# A minibinder against a cysteine hydrolase family protein

The target is a cysteine hydrolase family protein, or possibly one domain of it, from the Stutzerimonas stutzeri subgroup.

Target sequence: MSLTTNLLHPQRTALLVIDMQRDFCALGGYADQAGMDVSRLRAPIPAIQALLDRARGLGMLVVHTREGHRPDISDLPDTKRRRAEATGAPIGSAGPLGRLLVSGGFGHDLIDELQPRAGEPV

Starting design, a minibinder of 63 residues: MLTAERREEVRAAFKRQYPGLNVLLVGVDPETGRIRVFLAETRELVEVDYDADDGSLRARPVR

The two are predicted to dock like this:
């Protein structure tokens, strides 16, 4: 089933927008602190906006996700913790946008360009 | 980010909450900066290019 065909059956299809958070898509966030190229991560935002416009116009369920951990990081698996430490950006450490990948922080929130509409789960 | 590991984690959680729906997972490929769409039912991964100048969306299969 093609992408176009899925959009033609909106009652049976949901669009999940994955982790479009400041921690990944803004300078000072987790990805920036880990040495990733934020401009590259931001490049698809217009395409995601266009997909969202199409899905919303068709009445599809739209769901947004966020990646993040409890303030005490008790839910952080050891393997994920060690991988982040190896990049030089430990999860839970302080950064310009708040603690990296911690729920409730400024960096954990979705970017302004892709904010949920009323009725879209997060 | 839409890594293979994250894709499966989200898919599994979504299917538990919405078992009757097809799902399109949309995210950024950190290697290329391109949008990727995962069609969970067929397990197809599609790369989508958006031309901001003319507003076109073009999709091509990725393995």
């Amino acid at each position: 089933m093609s992408l176009t065909t899925n959009l033609l059956h909106p009652q049976r299809t949901a669009l999940l927008v994955i982790d479009m958070q400041r921690d990944f898509c803004a300078l000072g966030g987790y990805a920036d602190q880990a040495g990733m190229d934020v401009s590259r991560l931001r490049a698809p935002i217009p395409a995601i906006q266009a997909l969202l416009d199409r899905a919303r116009g068709l009445g599809m369920l739209v769901v947004h996700t966020r990646e993040g951990h409890r303030p005490d990081i008790s839910d952080l698996p050891d393997t994920k913790r060690r991988r982040a430490e190896a990049t030089g950006a430990p999860i839970g450490s302080a950064g310009p946008l708040g603690r990296l990948l911690v729920s409730g922080g400024f960096g954990h929130d979705l970017i302004d360009e892709l904010q949920p509409r009323a009725g879209e789960p997060v | 980010m839409l890594t293979a590991e994250r894709r499966e984690e989200v898919r599994a959680a979504f299917k538990r909450q919405y078992p009757g729906l097809n799902v399109l997972l949309v995210g950024v490929d950190p290697e290329t900066g391109r949008i990727r769409v995962f069609l969970a039912e067929t397990r197809e991964l599609v790369e989508v290019d958006y031309d901001a100048d003319d507003g076109s969306l073009r999709a091509r299969p990725v393995r």

All structures and outcomes here are computed predictions, with no measured affinities behind them.

The starting design lays its first strand alongside a target strand, with binder N22, L24 and V26 making backbone hydrogen bonds to target R12, A14, L16 and I18. Binder I35, Y50 and L57 rest against the target helix around A47. From the binder's first helix, E5 and R6 form salt bridges with target R83 and D19, respectively. Each step mutates the parent sequence, meaning the best design so far.

Step 1. E5D/Y50H is predicted to be tolerated, without gain, and the parent sequence stays. The shorter aspartate loses the salt bridge to target R83, while the histidine keeps target P46 and A47 but gives up A50. Neither lost contact appears essential.

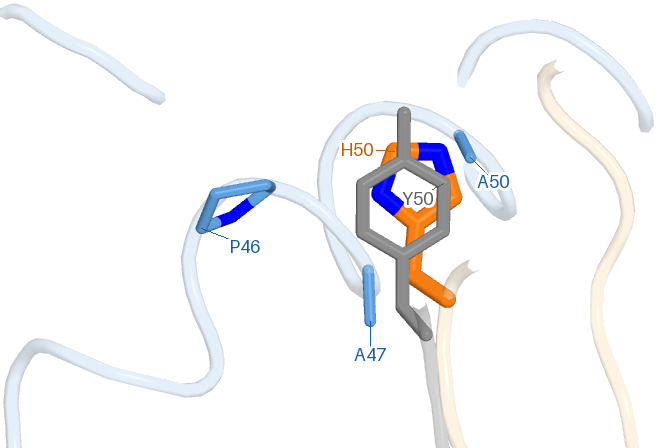
Y50H beside target P46, A47 and A50, with the old side chain in gray, the new one in orange and target residues in blue. In every panel, a dashed line is a polar contact in that particular model; the description keeps to bonds found in a majority of the models.

Step 2. L2F/E5F is predicted to be damaging and is dropped. Binder L2 lay against target I18 and E5 paired with target R83, but neither phenylalanine finds a lasting contact, and the binder sits differently. The bulky rings may not fit the original arrangement, though their effects cannot be separated.

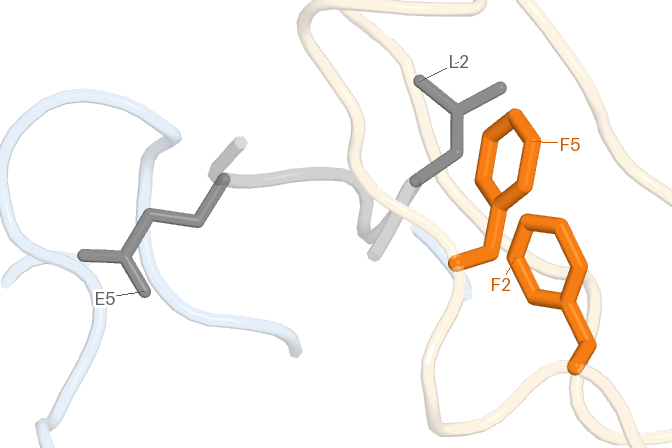
L2F/E5F, with the old binder laid onto the new pose and no target residue near enough to draw.

Step 3. The prediction for L39V/E44M is neutral, so neither mutation is kept. On the binder's second strand, L39 only grazes target M1 and N6, and valine grazes target L7 instead. On the third, methionine loses the faint contact of E44 with target M1. Little interface is at stake.

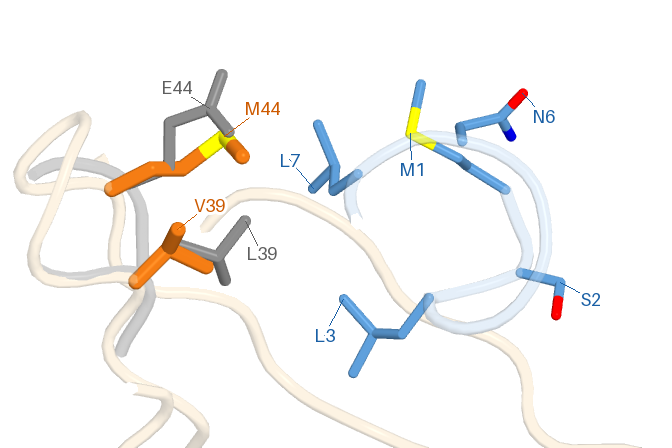
L39V/E44M near target M1, S2, L3, N6 and L7.

Step 4. V10I, in the binder's first helix, is predicted to be tolerated and leaves the parent sequence in place. Valine brushes target L16, I18 and T65. Isoleucine, one carbon larger, settles against target I18, but this closer contact brings no evident benefit alone.

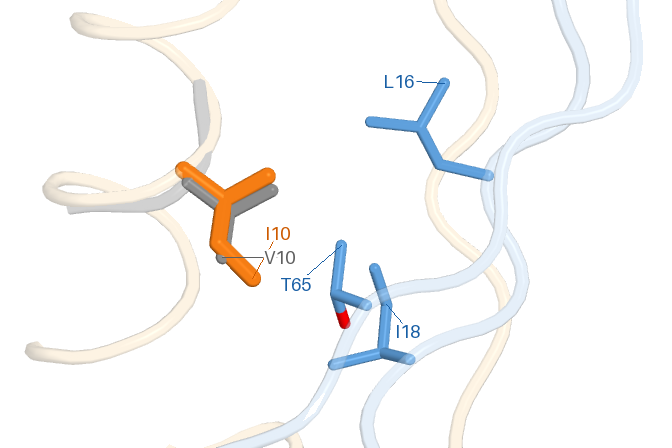
V10I among target L16, I18 and T65.

Step 5. N22D/L25F is predicted to be severely damaging and is discarded. Both positions lie on the pairing strand, where N22 bonded to the backbone of target R12 and A14, and L25 met target L16 and I18. The variant cannot be placed reliably, so no new contacts explain the result. The added charge, the larger ring or both could be responsible.

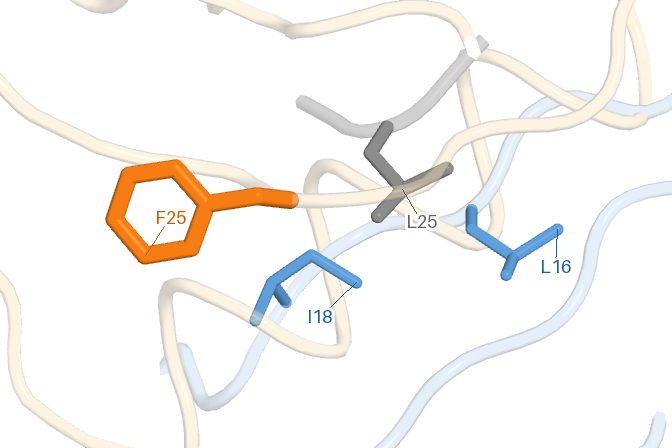
L25F beside target L16 and I18, with the variant laid onto the earlier design's pose.

Step 6. M1E is predicted to make little difference and is not retained. The binder's first residue keeps its backbone hydrogen bond to target D19 but loses nonpolar contacts with target F24, M36 and L41. New packing may compensate, as binder F14 reaches target L61 and binder I35 reaches target P44 and L51.

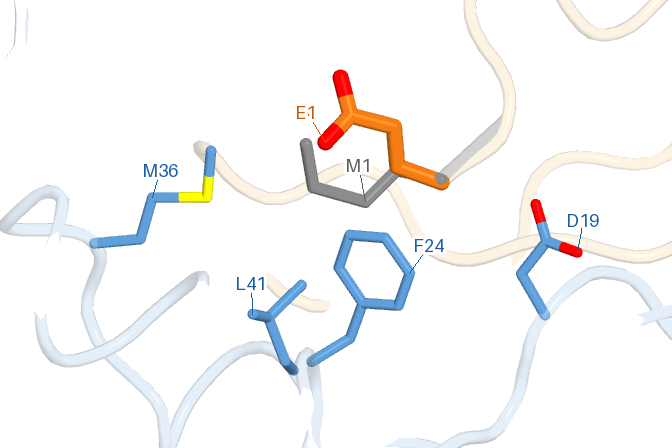
M1E with target D19, F24, M36 and L41.

Step 7. L25V is tolerated in the prediction, and the parent sequence is unchanged. Valine, well suited to strands, covers target L16 and I18 as leucine did. Binder V10 closes onto the same pair, while binder R6 leaves target E67. A smaller aliphatic side chain seems sufficient here.

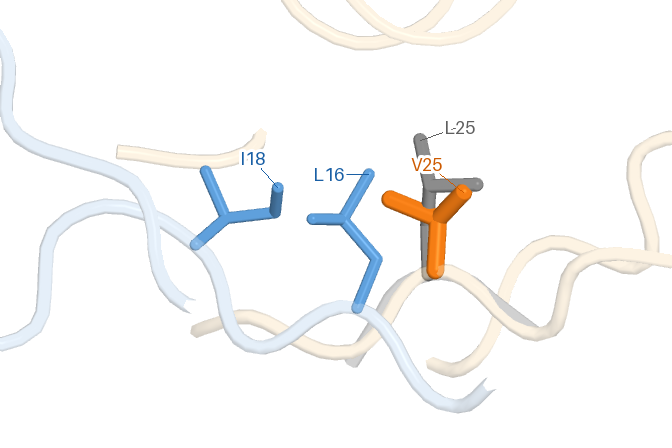
L25V against target L16 and I18.

Step 8. V10I/V28P is predicted to be advantageous and becomes the parent sequence. In the loop after the pairing strand, V28 touched target M20, L41 and P44. Proline gives up P44 but adds target D19, F24 and C25, while I10 lies against target I18 and T65. Binder M1 also gains a backbone hydrogen bond to target E67. Since V10I alone was neutral, the gain probably needs the proline, alone or with I10, and its ring may steady the loop.

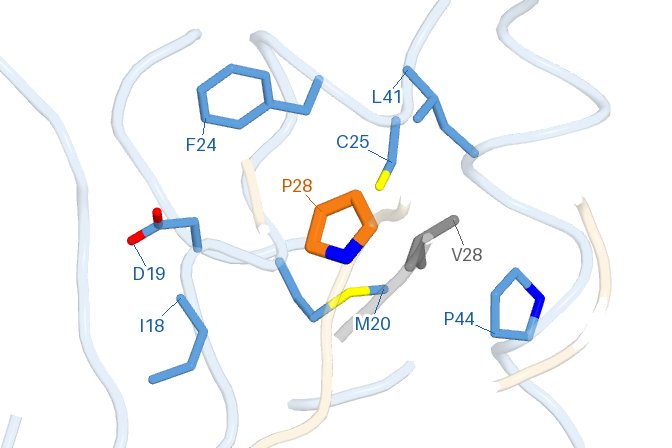
V28P among target D19, M20, F24, C25, L41 and P44.

Step 9. N22G is predicted to be damaging and is set aside. Glycine preserves the backbone pairing with target R12 and A14, but loses the further hydrogen bonds that asparagine now makes to target N6 and the backbone of R12. That loss, perhaps with greater flexibility in the strand, is the likely cost.

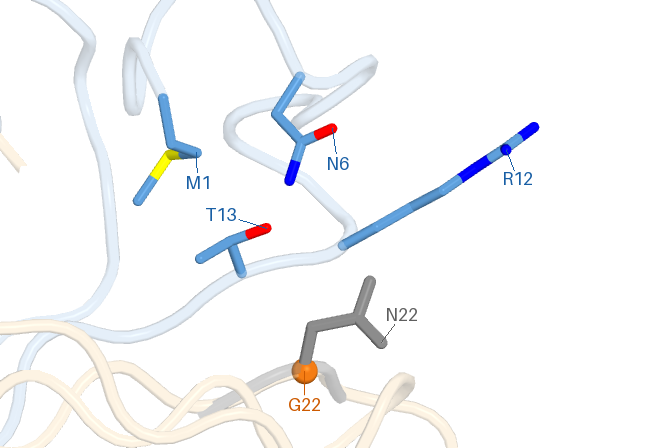
N22G near target M1, N6, R12 and T13.

Step 10. I35L is predicted to be strongly advantageous and is carried into the parent sequence. This loop residue keeps target A47 and I48 and adds P44, while binder P28 loses target L41. Moving the side chain's branch point outward may improve its fit against the target helix, although the modest contact changes do not fully explain so large a gain.

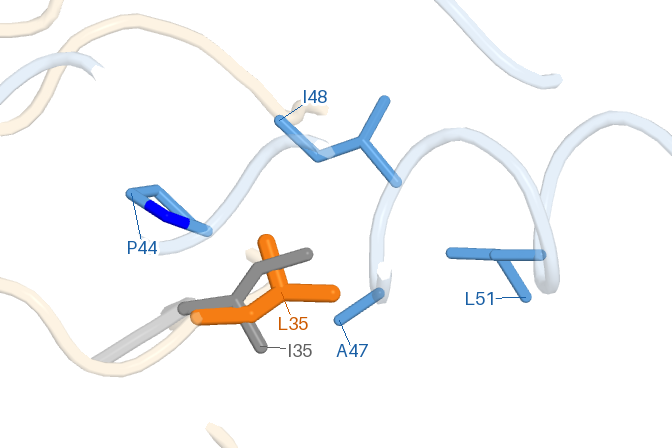
I35L beside target P44, A47, I48 and L51.

Step 11. For E5K/L39P the predicted effect is damaging, and the pair is dropped. Lysine loses the salt bridge to target R83. Proline keeps leucine's contact with target S2, but binder L24 separates from target L3 and L15. Losing the bridge was tolerated in step 1, so repulsion from the arginine or a strand distorted by proline seems a likelier cause.

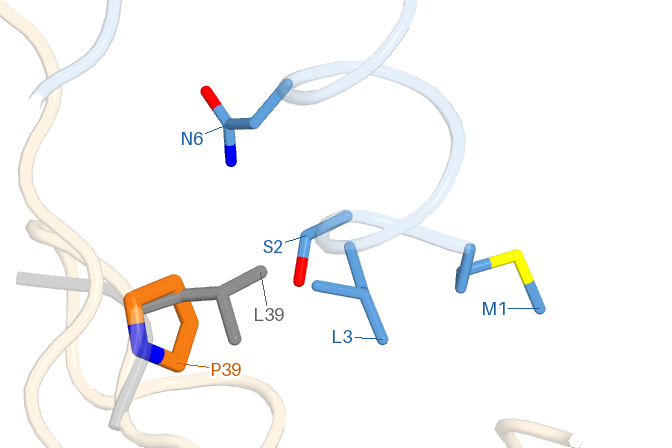
L39P near target M1, S2, L3 and N6.

Step 12. L24E/A59G is predicted to be damaging, so the parent sequence stands. Binder L24 nestled among target L3, N6, T13 and L15. Glutamate keeps T13 and the backbone pairing and bonds to target H9, but loses the rest. Position 59 stays at the fringe, near target L3. A charge probably suits leucine's site poorly, though glycine may also loosen the binder's fourth strand.

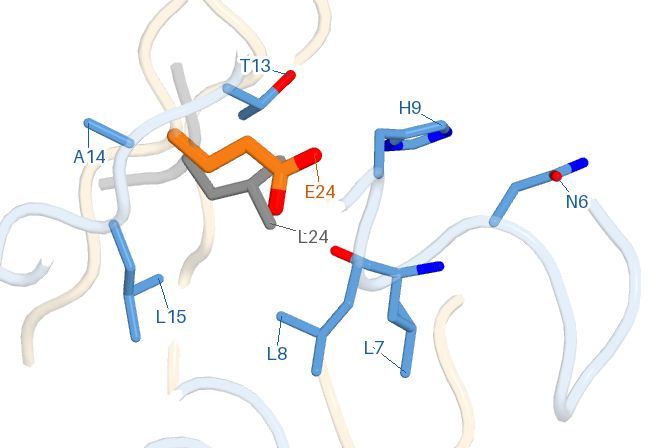
L24E with target N6, H9, T13, A14 and L15.

Step 13. L24F, predicted to be damaging, is not kept. The ring retains the backbone pairing and target L3, N6 and T13, but loses L15. Nearby contacts shift, with binder V37 and V48 meeting target L3 and binder L39 leaving target S2. Hydrophobicity alone appears insufficient, and leucine's shape seems to matter.

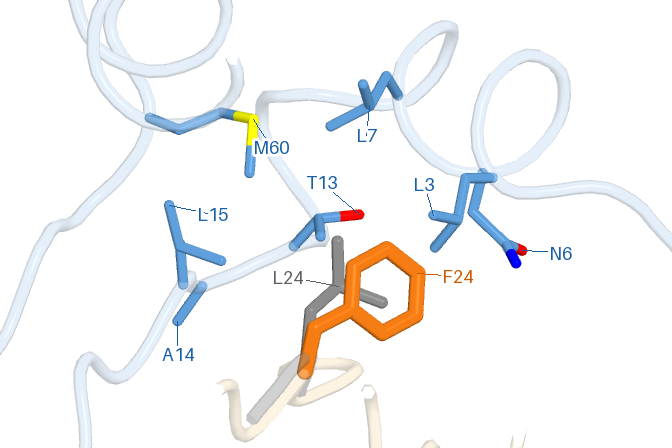
L24F among target L3, N6, T13, L15 and M60.

Step 14. M1A/L39K is predicted to be damaging and goes no further. Alanine keeps the backbone hydrogen bonds and target F24 but loses target M36. Lysine exchanges packing against target S2 for a hydrogen bond to target N6, while binder N22 loses its own bond to N6. As M1E was tolerated earlier, competition from lysine is plausible, though not isolated.

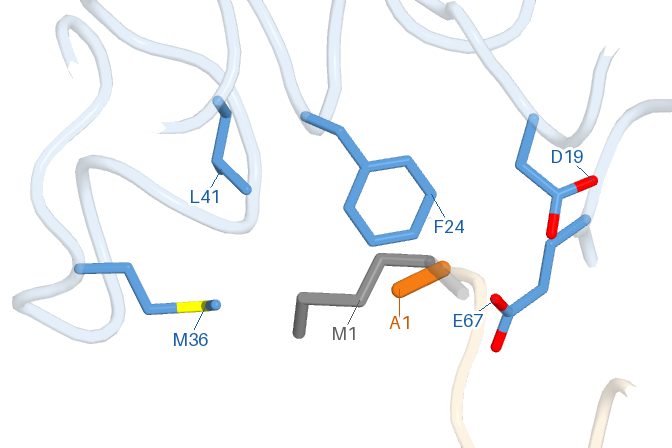
M1A with target D19, F24, M36, L41 and E67.

Step 15. The pair L2D/N22M is damaging in the prediction and is discarded. Aspartate abandons the nonpolar contact with target I18. Methionine keeps the backbone pairing and touches target L8 and T13, but lacks asparagine's hydrogen bond to target N6. This echoes step 9, although either mutation could contribute.

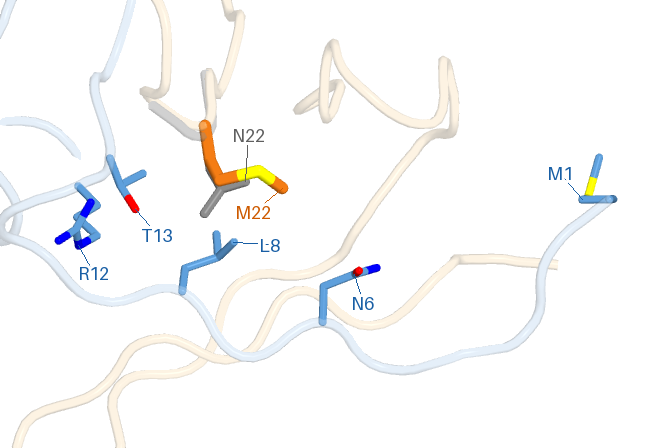
N22M near target N6, L8, R12 and T13.

Step 16. D29N is predicted to be tolerated and does not replace the parent sequence. This binder loop residue skims target L41 before the mutation, and R40 and L41 after it. Its charge seems to matter little at the rim of the interface.

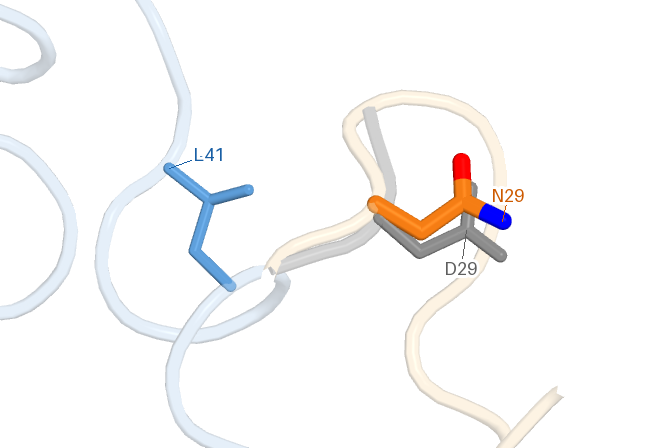
D29N beside target L41.

The best design overall is V10I/V28P/I35L, from step 10. It is predicted to be far better than the starting design, and its interface is modelled with confidence.

Final sequence: MLTAERREEIRAAFKRQYPGLNVLLVGPDPETGRLRVFLAETRELVEVDYDADDGSLRARPVR

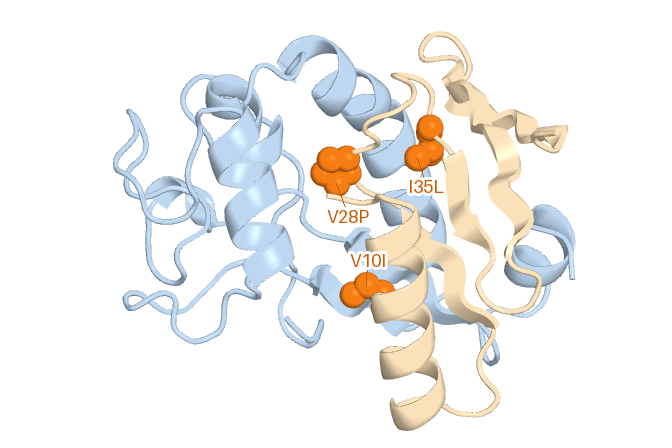
The final complex, with the target in pale blue, the binder in pale orange and the side chains of V10I/V28P/I35L as orange spheres.

The predictions favor a binder whose residues 22 to 26 pair with the backbone of target R12 to I18, supported by well-fitted side chains. Asparagine suits position 22, where it bonds to target N6, and leucine suits 24, where it reaches target L3 and L15. Leucine or valine serves at 25, over target L16 and I18, a nonpolar patch also covered by binder L2, I10 and F14.

Beyond the strand, the predictions favor proline at binder position 28, tested together with I10, against target D19, M20, F24 and C25. The clearest single gain comes from leucine at 35, against target P44, A47 and I48.

Binder positions 1, 5, 29, 39, 44 and 50 each accept at least one substitution without predicted benefit. The predictions argue against glycine at 22 and phenylalanine at 24. Less certainly, because these were tried only in pairs, they disfavor aspartate or methionine at 22, glutamate at 24, phenylalanine at 25, replacement of L2, lysine or phenylalanine at 5, and proline or lysine at 39.